# Side-chain swaps in a minibinder against ribosomal protein uS8c

The target is small ribosomal subunit protein uS8c from Chlorokybus atmophyticus.

Target sequence: MVNDTVADMITRIRNANLVRQTNVQVIASNTTNSIASILKDEGFVEKIQTIETDSGLSSLLITLKYQGKRRKPYITALKRISKPGLRVYANSREIPRVLGGIGIAIISTSKGIMTDRRARHEKVGGEILCYVW

Starting binder sequence: GLLEEIDALLEPFPDDMKEALKRKVKSRNRKKFIKAGRKLAKAFADESTSSLEFIKRFQELQDVLDQ

This is the structural model for those sequences.
């Protein structure tokens, strides 16, 4: 049983990158769908497909991106920030910048899950889910 | 030299991201960048590092980029 689908998603993507897998499956939820959509829109992953597993539960099949013949992952790192037991928030004026905009922060706000750039534009704060770079 | 140390620190990045990040590091800040980058890498690798400490190390690196 997975109690933290975001942490599970991060672990699965990290493990897939380490061995240069083309695809990775993660548990589908509203949150993982939103995170995956952001990763695709920001160019960190190639595509996302919803699939039904043998158990009948929905999963996301994420196609990862690699650069060149050495196959360096486009996702250099994923770091979970806010965790059960220690939630981390930022108001709209304290939204973090990740490597001058080369990376992103994914933030859960009252207006939805979005990037640090969009959260600053919408002038909303929220829970910092993870950094990606 | 310092350029070689920066290249080593940024080796895991895709080439376009590495070059973009290198362009953000002013020559006068190379030592500071290397120092902050190594602290962040250590914090990232250390499973016992709290999220708050990680954010602090990350912000220190971001501050160097902003100078």
């Amino acid at each position: 049983m997975v109690n933290d689908t975001v942490a599970d998603m991060i672990t699965r993507i990290r493990n897939a990158n380490l061995v240069r897998q083309t695809n990775v499956q993660v548990i589908a939820s509203n949150t993982t769908n939103s995170i995956a959509s952001i990763l695709k829109d920001e160019g960190f992953v190639e595509k996302i497909q919803t699939i039904e597993t043998d158990s009948g539960l929905s999963s996301l099949l994420i196609t990862l991106k690699y650069q060149g013949k050495r196959r360096k992952p486009y996702i250099t790192a994923l770091k979970r920030i806010s965790k059960p037991g220690l939630r981390v928030y930022a108001n709209s004026r304290e939204i973090p910048r990740v490597l001058g905009g080369i990376g992103i922060a994914i933030i859960s706000t009252s207006k939805g899950i979005m990037t640090d750039r969009r959260a600053r534009h919408e002038k909303v704060g929220g829970e910092i889910l993870c950094y990606v770079w | 030299g310092l350029l070689e140390e920066i290249d080593a620190l940024l080796e895991p990045f895709p080439d376009d991201m590495k070059e973009a990040l290198k362009r953000k590091v002013k020559s006068r800040n190379r030592k500071k960048f290397i120092k902050a980058g190594r602290k962040l890498a250590k914090a990232f690798a250390d499973e016992s590092t709290s999220s708050l400490e990680f954010i602090k190390r990350f912000q220190e690196l971001q501050d160097v980029l902003d100078q």

All structures and binding outcomes here are computed predictions, and none comes from an experiment.

## 1. F58L

Swapping F58 for leucine in the binder's fourth helix leaves predicted affinity about the same. The phenylalanine lies against target V98, L99, Y131 and W133, and leucine reaches all four, so the patch does not seem to need an aromatic ring. Nearby, binder L40 replaces binder F44 against target W133, and binder I55 picks up target Y131. The starting design remains the running best.

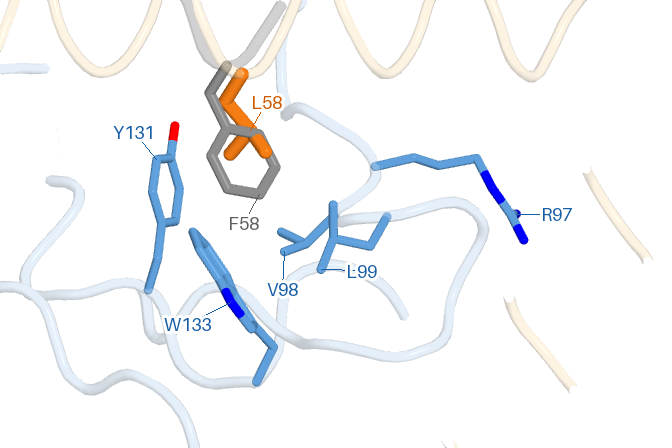
F58L beside target R97, V98, L99, Y131 and W133, with the old side chain in gray, the new one in orange and target residues in blue. Each close-up shows one of several predicted models, with close polar atoms joined by dashes; a bond that most other predictions lack is treated as absent in the text.

## 2. E11L and A20R

With E11L in the first helix and A20R in the second, the modelled interaction gets weaker. Binder E11 makes both a salt bridge and a backbone hydrogen bond to target K72, and leucine keeps only the hydrogen bond. Arginine at binder position 20 touches target I102, as alanine does. The lost charge pair is the likelier cause, although the two swaps are not separated. Neither is kept.

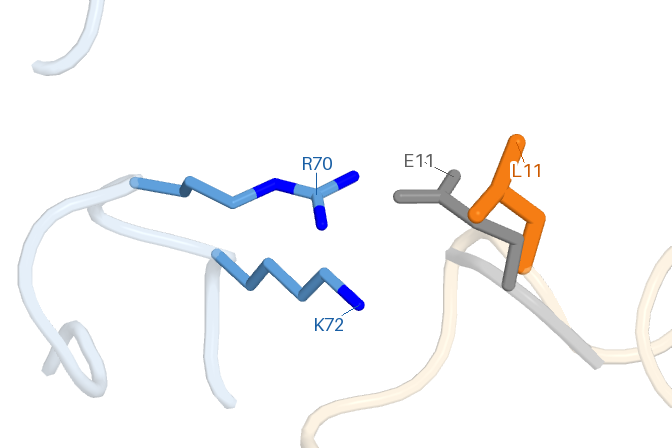
E11L shown with target R70 and K72.

## 3. D16G and L21Q

This variant combines D16G and L21Q in the second helix, and predicted affinity is much lower. In the running best, binder D16 only grazes target Q67, while binder L21 rests on target I102. The variant has no reliable bound pose, so its contacts cannot be read. Glycine could loosen the helix, and glutamine puts a polar amide into a hydrophobic contact; either might do the damage. Both are dropped.

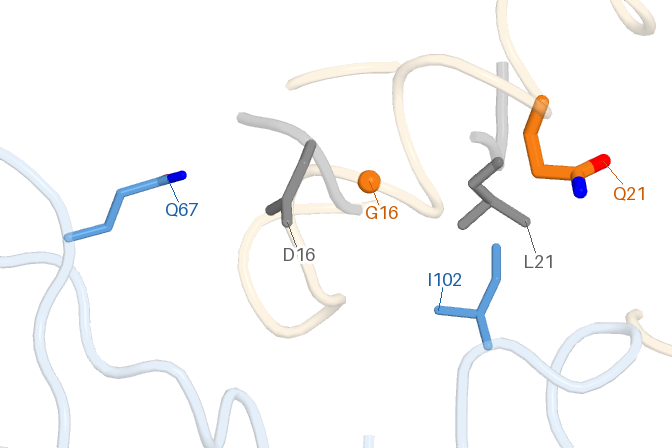
L21Q and D16G, overlaid on the earlier design's pose, with target Q67 and I102.

## 4. P12T and I55Y

Pairing P12T, in the loop after the first helix, with I55Y in the fourth helix makes the modelled interaction far weaker. Binder P12 sits at the fringe of target K72 and T76, whereas binder I55 leans directly on target I81. After the swaps, the binder cannot be placed with confidence. Tyrosine may fit poorly in the isoleucine's place, though losing proline's restraint on the loop could also matter. The running best is unchanged.

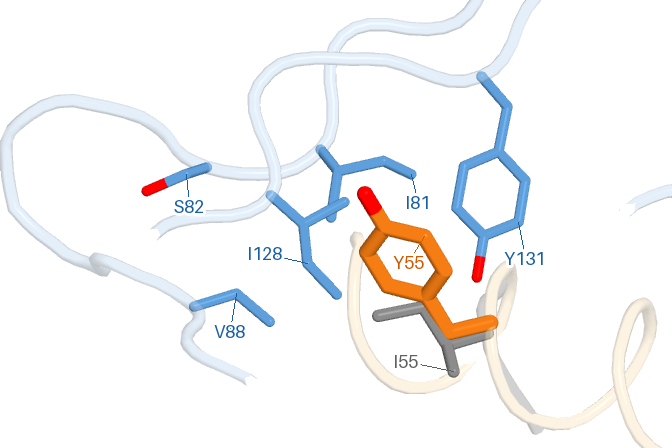
I55Y, superimposed on the earlier design's pose, among target I81, S82, V88, I128 and Y131.

## 5. F13M and F44V

Two binder phenylalanines change, through F13M in the first loop and F44V in the third helix, and predicted affinity is higher. Binder F13 touches target T76, L99 and W133, of which methionine keeps only T76. Binder F44 touches target A77, K79 and W133, of which valine keeps only W133.

Lost contacts do not explain a gain. Perhaps two large rings crowd the area around target W133, but neither swap can be credited alone. Both are carried forward in the new running best.

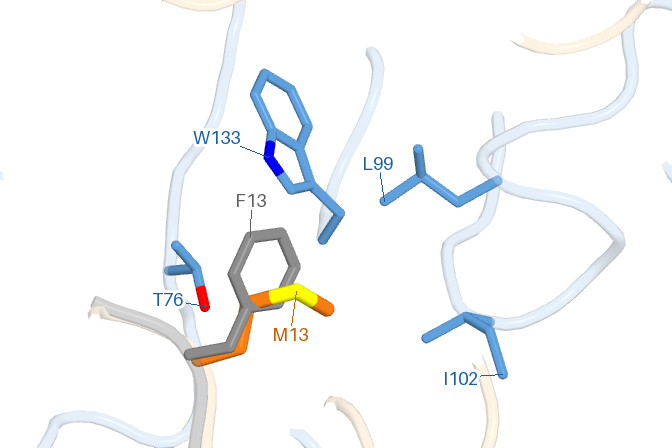
F13M with target T76, L99, I102 and W133.

## 6. Q62W

The single swap Q62W, in the fourth helix, sharply weakens the modelled interaction. Binder Q62 lies along target R97 and hydrogen-bonds to the backbone of target G100. With tryptophan there, no dependable pose emerges. A slim polar side chain can approach this target loop closely, and a rigid indole is probably too bulky to do so. Glutamine stays.

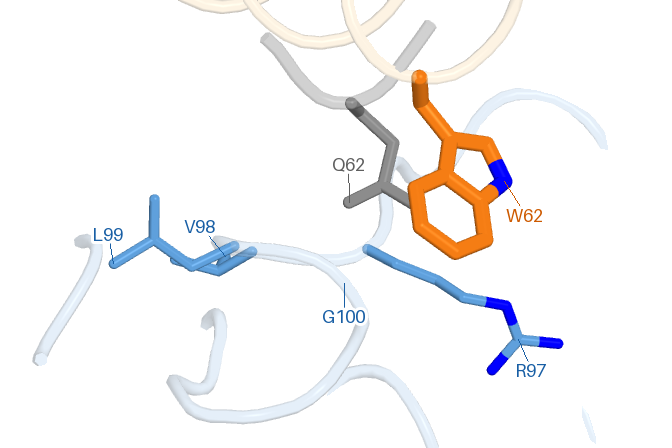
Q62W next to target R97, V98, L99 and G100.

## 7. E11Y and S51W

Predicted affinity is far lower with E11Y in the first helix and S51W in the fourth. In the running best, binder E11 forms salt bridges with target R70 and K72. Tyrosine hydrogen-bonds to R70 and keeps the backbone bond to K72 while lying against it, but offers no negative charge.

Binder S51 tucks against target I81 and hydrogen-bonds to its backbone. Tryptophan gives that up for target K83, L86 and V88, and binder M17 gains target W133. The added packing apparently cannot repay the polar interactions lost at one or both sites, and the variant is set aside.

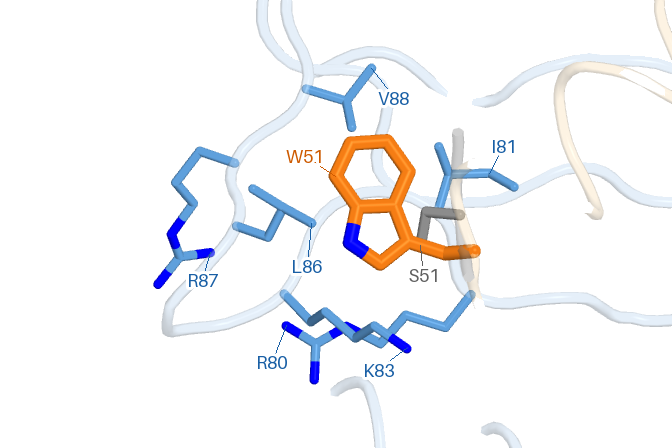
S51W among target R80, I81, K83, L86, R87 and V88.

## 8. M13L and L52A

M13L in the first loop and L52A in the fourth helix leave the modelled interaction essentially unchanged. Leucine at binder position 13 keeps target T76, reaches target W133 and makes a backbone hydrogen bond to target K72, while binder D15 settles against target Q67. Binder L52 only brushes target L86 and V88, so little seems to be lost when alanine falls short of them, although small opposing effects could be cancelling. The running best keeps M13 and L52.

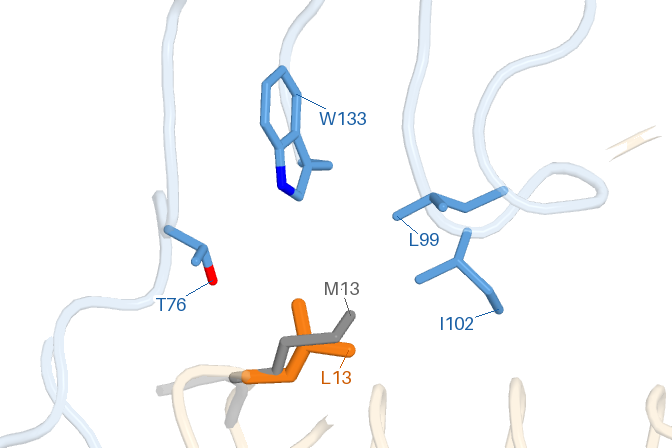
M13L alongside target T76, L99, I102 and W133.

## 9. K18Y and T49G

Combining K18Y in the second helix with T49G in the loop before the fourth gives much lower predicted affinity. The old contacts do not explain it: binder K18 sits near the like charge of target K72, and binder T49 has no persistent partner on the target. The variant yields no trustworthy pose to compare. An effect on the binder's own fold, such as a loop made too flexible by glycine, is possible. Neither swap is retained.

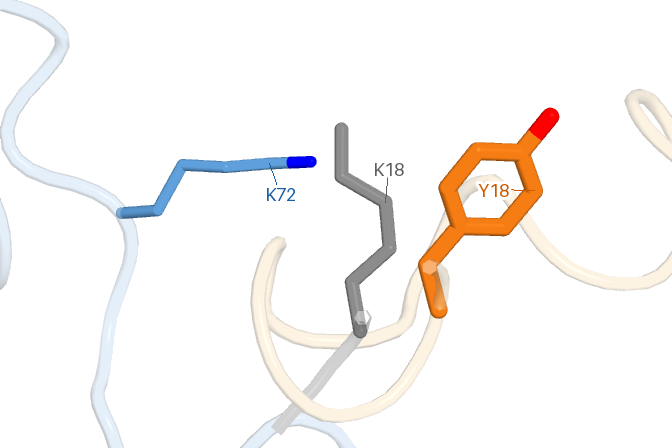
K18Y near target K72.

## 10. I55W

On its own, I55W in the fourth helix makes the modelled interaction much weaker. Tryptophan keeps the isoleucine's contact with target I81 and adds target V88. One turn away, however, binder S51 loses its packing and backbone hydrogen bond with I81, and bonds to target K83 instead. Farther off, binder M17 shifts from target F44 to target W133, and binder Q62 gains a hydrogen bond to the backbone of target R97.

The large ring seems to reseat the helix at the expense of its close fit to the target's I81 strand. Isoleucine stays.

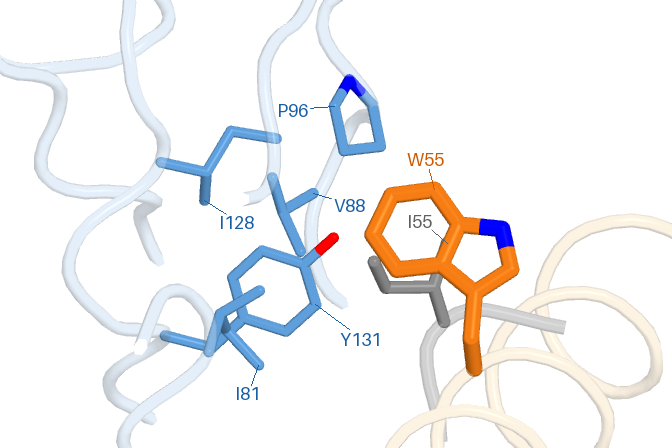
I55W with target I81, V88, P96, I128 and Y131.

## 11. D16F

Predicted affinity holds about level with D16F, early in the second helix. The aspartate hardly reaches target Q67, whereas phenylalanine lies against target Y74. Binder M17 also gains target W133, and binder A20 gains target I102. In exchange, binder P14 loses Y74 and binder D15 loses its salt bridge to target K72. It looks like an even trade, and the swap is not adopted.

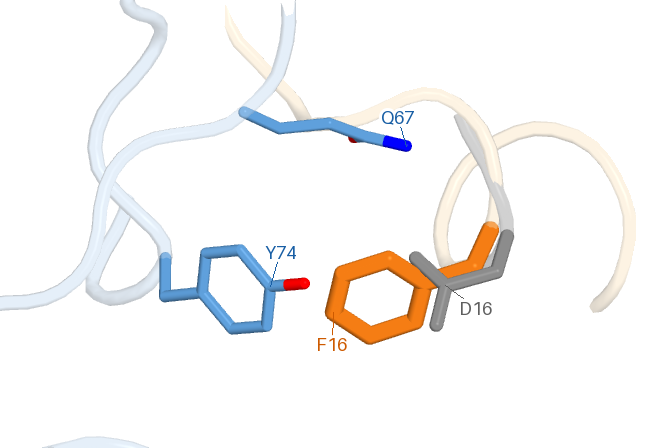
D16F beside target Q67 and Y74.

## 12. K24R and I55V

With K24R in the second helix and I55V in the fourth, the modelled interaction gets far weaker. Arginine, like lysine, touches target G100 and I102 and hydrogen-bonds to the G100 backbone. Valine still meets target I81. Binder M13 even gains a backbone hydrogen bond to target K72, and binder A20 a contact with I102.

These contacts do not account for the drop. Exact side-chain shape may matter at one or both positions, and the running best keeps K24 and I55.

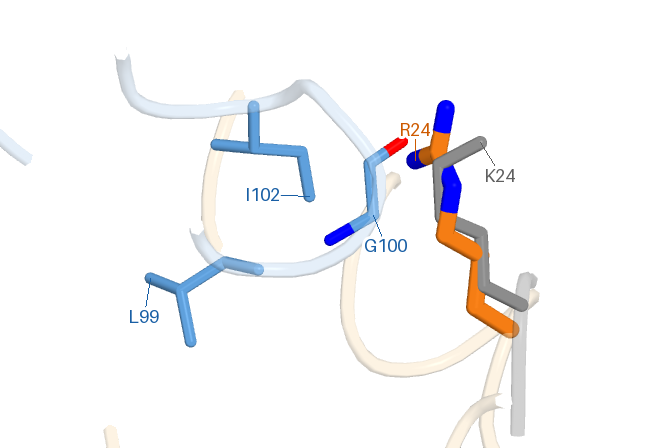
K24R next to target L99, G100 and I102.

## 13. P14F and I55M

P14F in the first loop, together with I55M in the fourth helix, lowers predicted affinity greatly. Binder P14 normally rests on target Y74, and binder I55 on target I81, but the variant's placement is too uncertain to give new contacts. Methionine lacks isoleucine's branched shape, and a need for that shape would fit the other variants at position 55. Replacing a loop proline with a large aromatic could equally contribute. Both swaps are discarded.

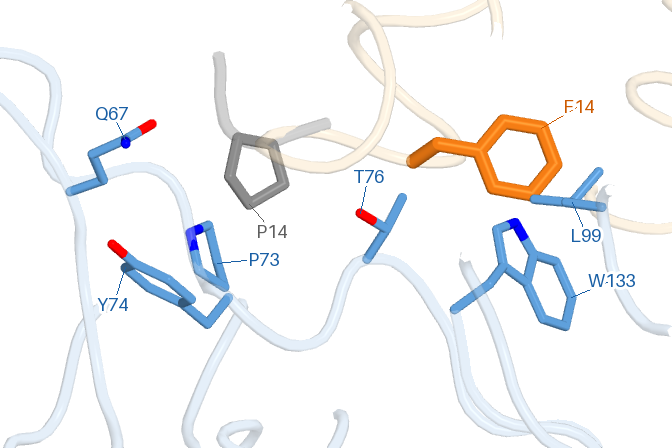
P14F, overlaid on the earlier design's pose, with target Q67, P73, Y74, T76, L99 and W133.

## 14. A20Y and L21R

The neighbouring swaps A20Y and L21R in the second helix leave the modelled interaction much weaker. In the running best, binder A20 skims target I102, and binder L21 nestles against target L99 and I102. No convincing bound arrangement remains after the swaps. Arginine would bring a charge to those hydrophobic side chains, a plausible cause, though tyrosine's bulk may add to the problem. Neither goes forward.

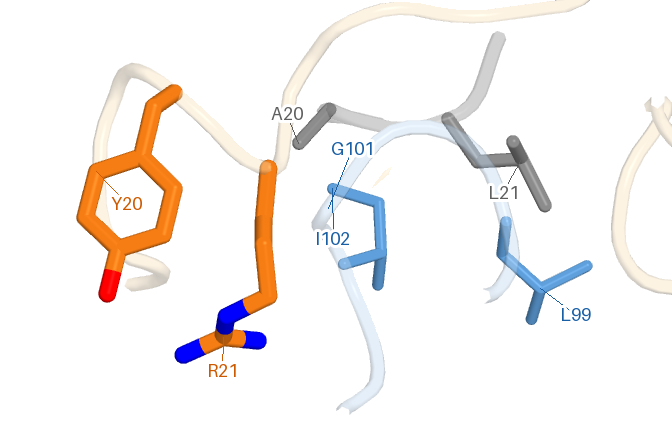
L21R and A20Y, superimposed on the earlier design's pose, near target L99, G101 and I102.

## 15. L21H

Changing only L21 to histidine gives far lower predicted affinity. The binder again lacks a reliable pose, and this time position 21 alone is responsible. A flat, polar imidazole is probably a poor substitute for leucine against target L99 and I102. Together with the glutamine and arginine variants, this suggests that the site needs a hydrophobic side chain. Leucine stays.

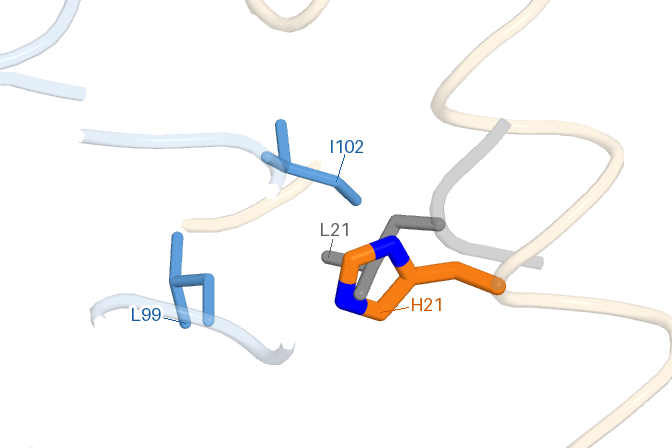
L21H with target L99 and I102.

## 16. S27K and Q62D

The modelled interaction is about as strong as before with S27K, in the loop after the second helix, and Q62D in the fourth. Neither serine nor lysine at binder position 27 engages the target consistently. Aspartate preserves the glutamine's contact with target R97 and its hydrogen bond to the backbone of target G100, so a shorter polar group seems to serve here. Binder M13 also gains a backbone hydrogen bond to target K72. The running best stands.

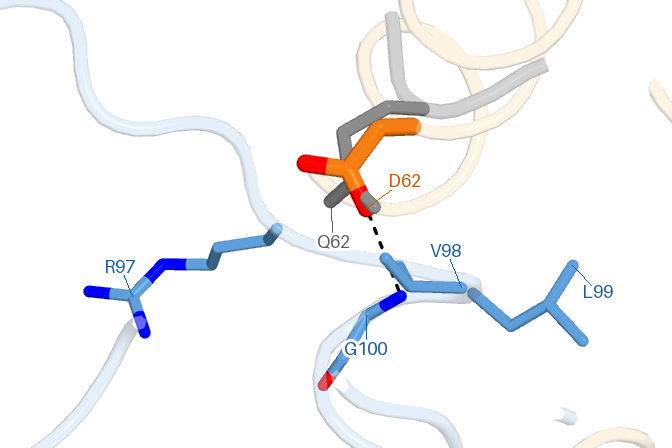
Q62D beside target R97, V98, L99 and G100.

## 17. Q62Y

Predicted affinity is much lower for Q62Y. The glutamine's fit against target R97 and G100 gives way to a complex with no well-defined pose. Tyrosine can form hydrogen bonds, so that ability alone appears insufficient. With aspartate tolerated and both aromatics costly, size and shape are the likely constraints at binder position 62. The swap is not kept.

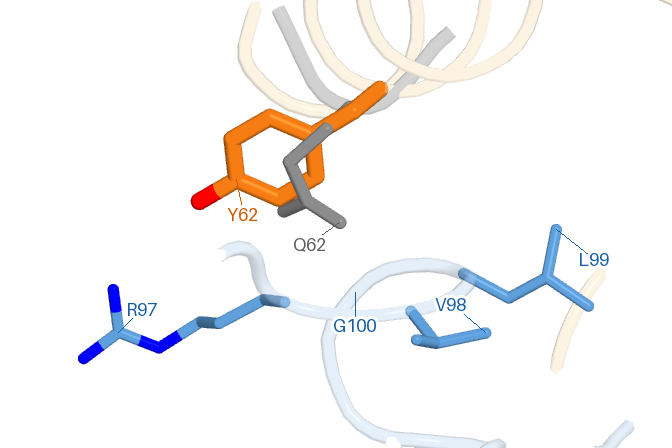
Q62Y shown with target R97, V98, L99 and G100.

## 18. D16T and L61V

With D16T in the second helix and L61V in the fourth, the modelled interaction gets stronger. Threonine turns the aspartate's glancing contact with target Q67 into a hydrogen bond, while valine, like leucine, only brushes target L99. Binder M13 gains a backbone hydrogen bond to target K72 and lets go of target T76.

The bond to Q67 is the most visible explanation, but its effect cannot be separated from that of L61V. Both swaps enter the running best.

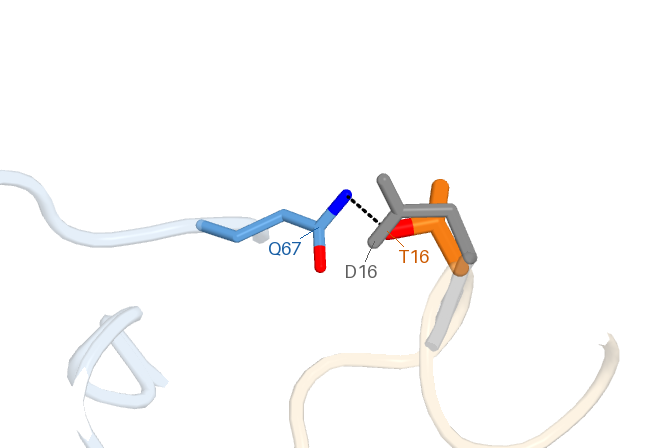
D16T near target Q67.

## 19. F58Q

F58Q, in the fourth helix, gives higher predicted affinity. Glutamine retains the phenylalanine's contacts with target V98, Y131 and W133, gives up target L99, and adds a hydrogen bond to the backbone of target R97. Neither phenylalanine nor leucine has a side chain that can make this bond, which may be why glutamine helps where leucine, in the starting design, makes little difference.

The surroundings adjust as well. Binder L40 meets target W133, binder V44 reaches target A77, and binder E47 forms a salt bridge with target R14. Binder L21 loses target L99, while target Q67 loses its contact with binder P14 and its hydrogen bond with binder T16. The swap is kept.

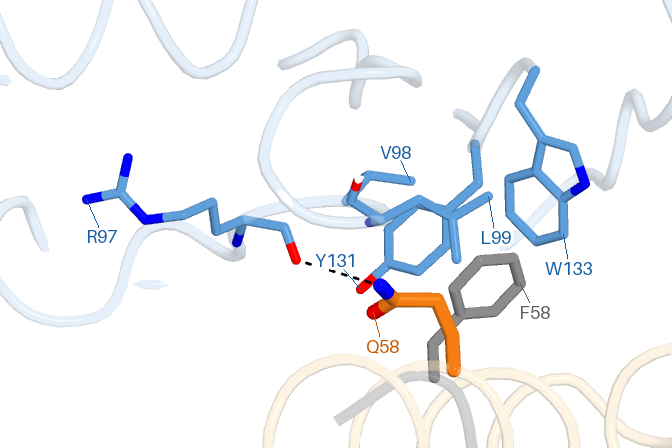
F58Q among target R97, V98, L99, Y131 and W133.

## The best design and what the target favors

The best design overall is variant 19, which carries F13M, D16T, F44V, F58Q and L61V. Its predicted affinity is far higher than the starting design's, and its interface is modelled with confidence.

Final binder sequence: GLLEEIDALLEPMPDTMKEALKRKVKSRNRKKFIKAGRKLAKAVADESTSSLEFIKRQQEVQDVLDQ

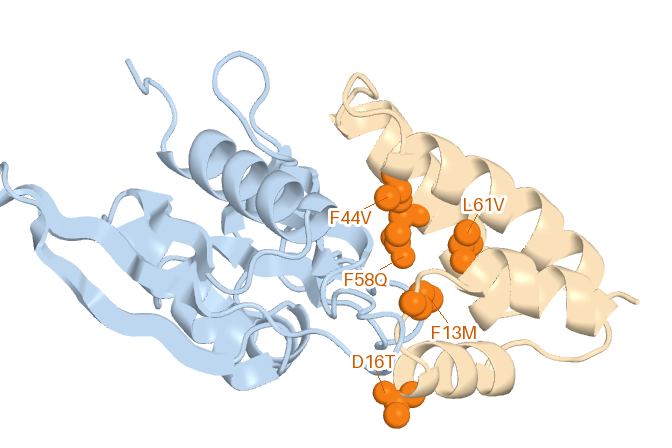
The whole final complex, with the target in pale blue, the binder in pale orange and side chains that differ from the start as orange spheres.

The predictions favor mostly hydrophobic side chains of moderate size around target W133, supplied by binder M13, M17, L40 and V44, with the ring of F54 alongside. At binder position 58, glutamine does best of those tried, packing against target V98, Y131 and W133 while bonding to the R97 backbone.

On either side, the predictions favor leucine at binder position 21 against target I102, and isoleucine at position 55 against target I81. Every variant that replaces either has much lower predicted affinity, although only L21H and I55W isolate the effect. Binder position 62 suits a slim polar side chain, glutamine or aspartate, that can reach the backbone of target G100.

Paired swaps give less certain support for keeping binder E11 acidic beside target R70 and K72, binder S51 small and bonded to the backbone of target I81, and binder K24 against target G100. The same caution applies to the predicted benefit of binder T16 and V61, which arrive together.

The changes to avoid, on these predictions, are polar or charged side chains at binder position 21 and bulky aromatics at 55 or 62. Replacing the binder's loop prolines or putting glycine at position 49 may also be risky, though none of these is tested alone.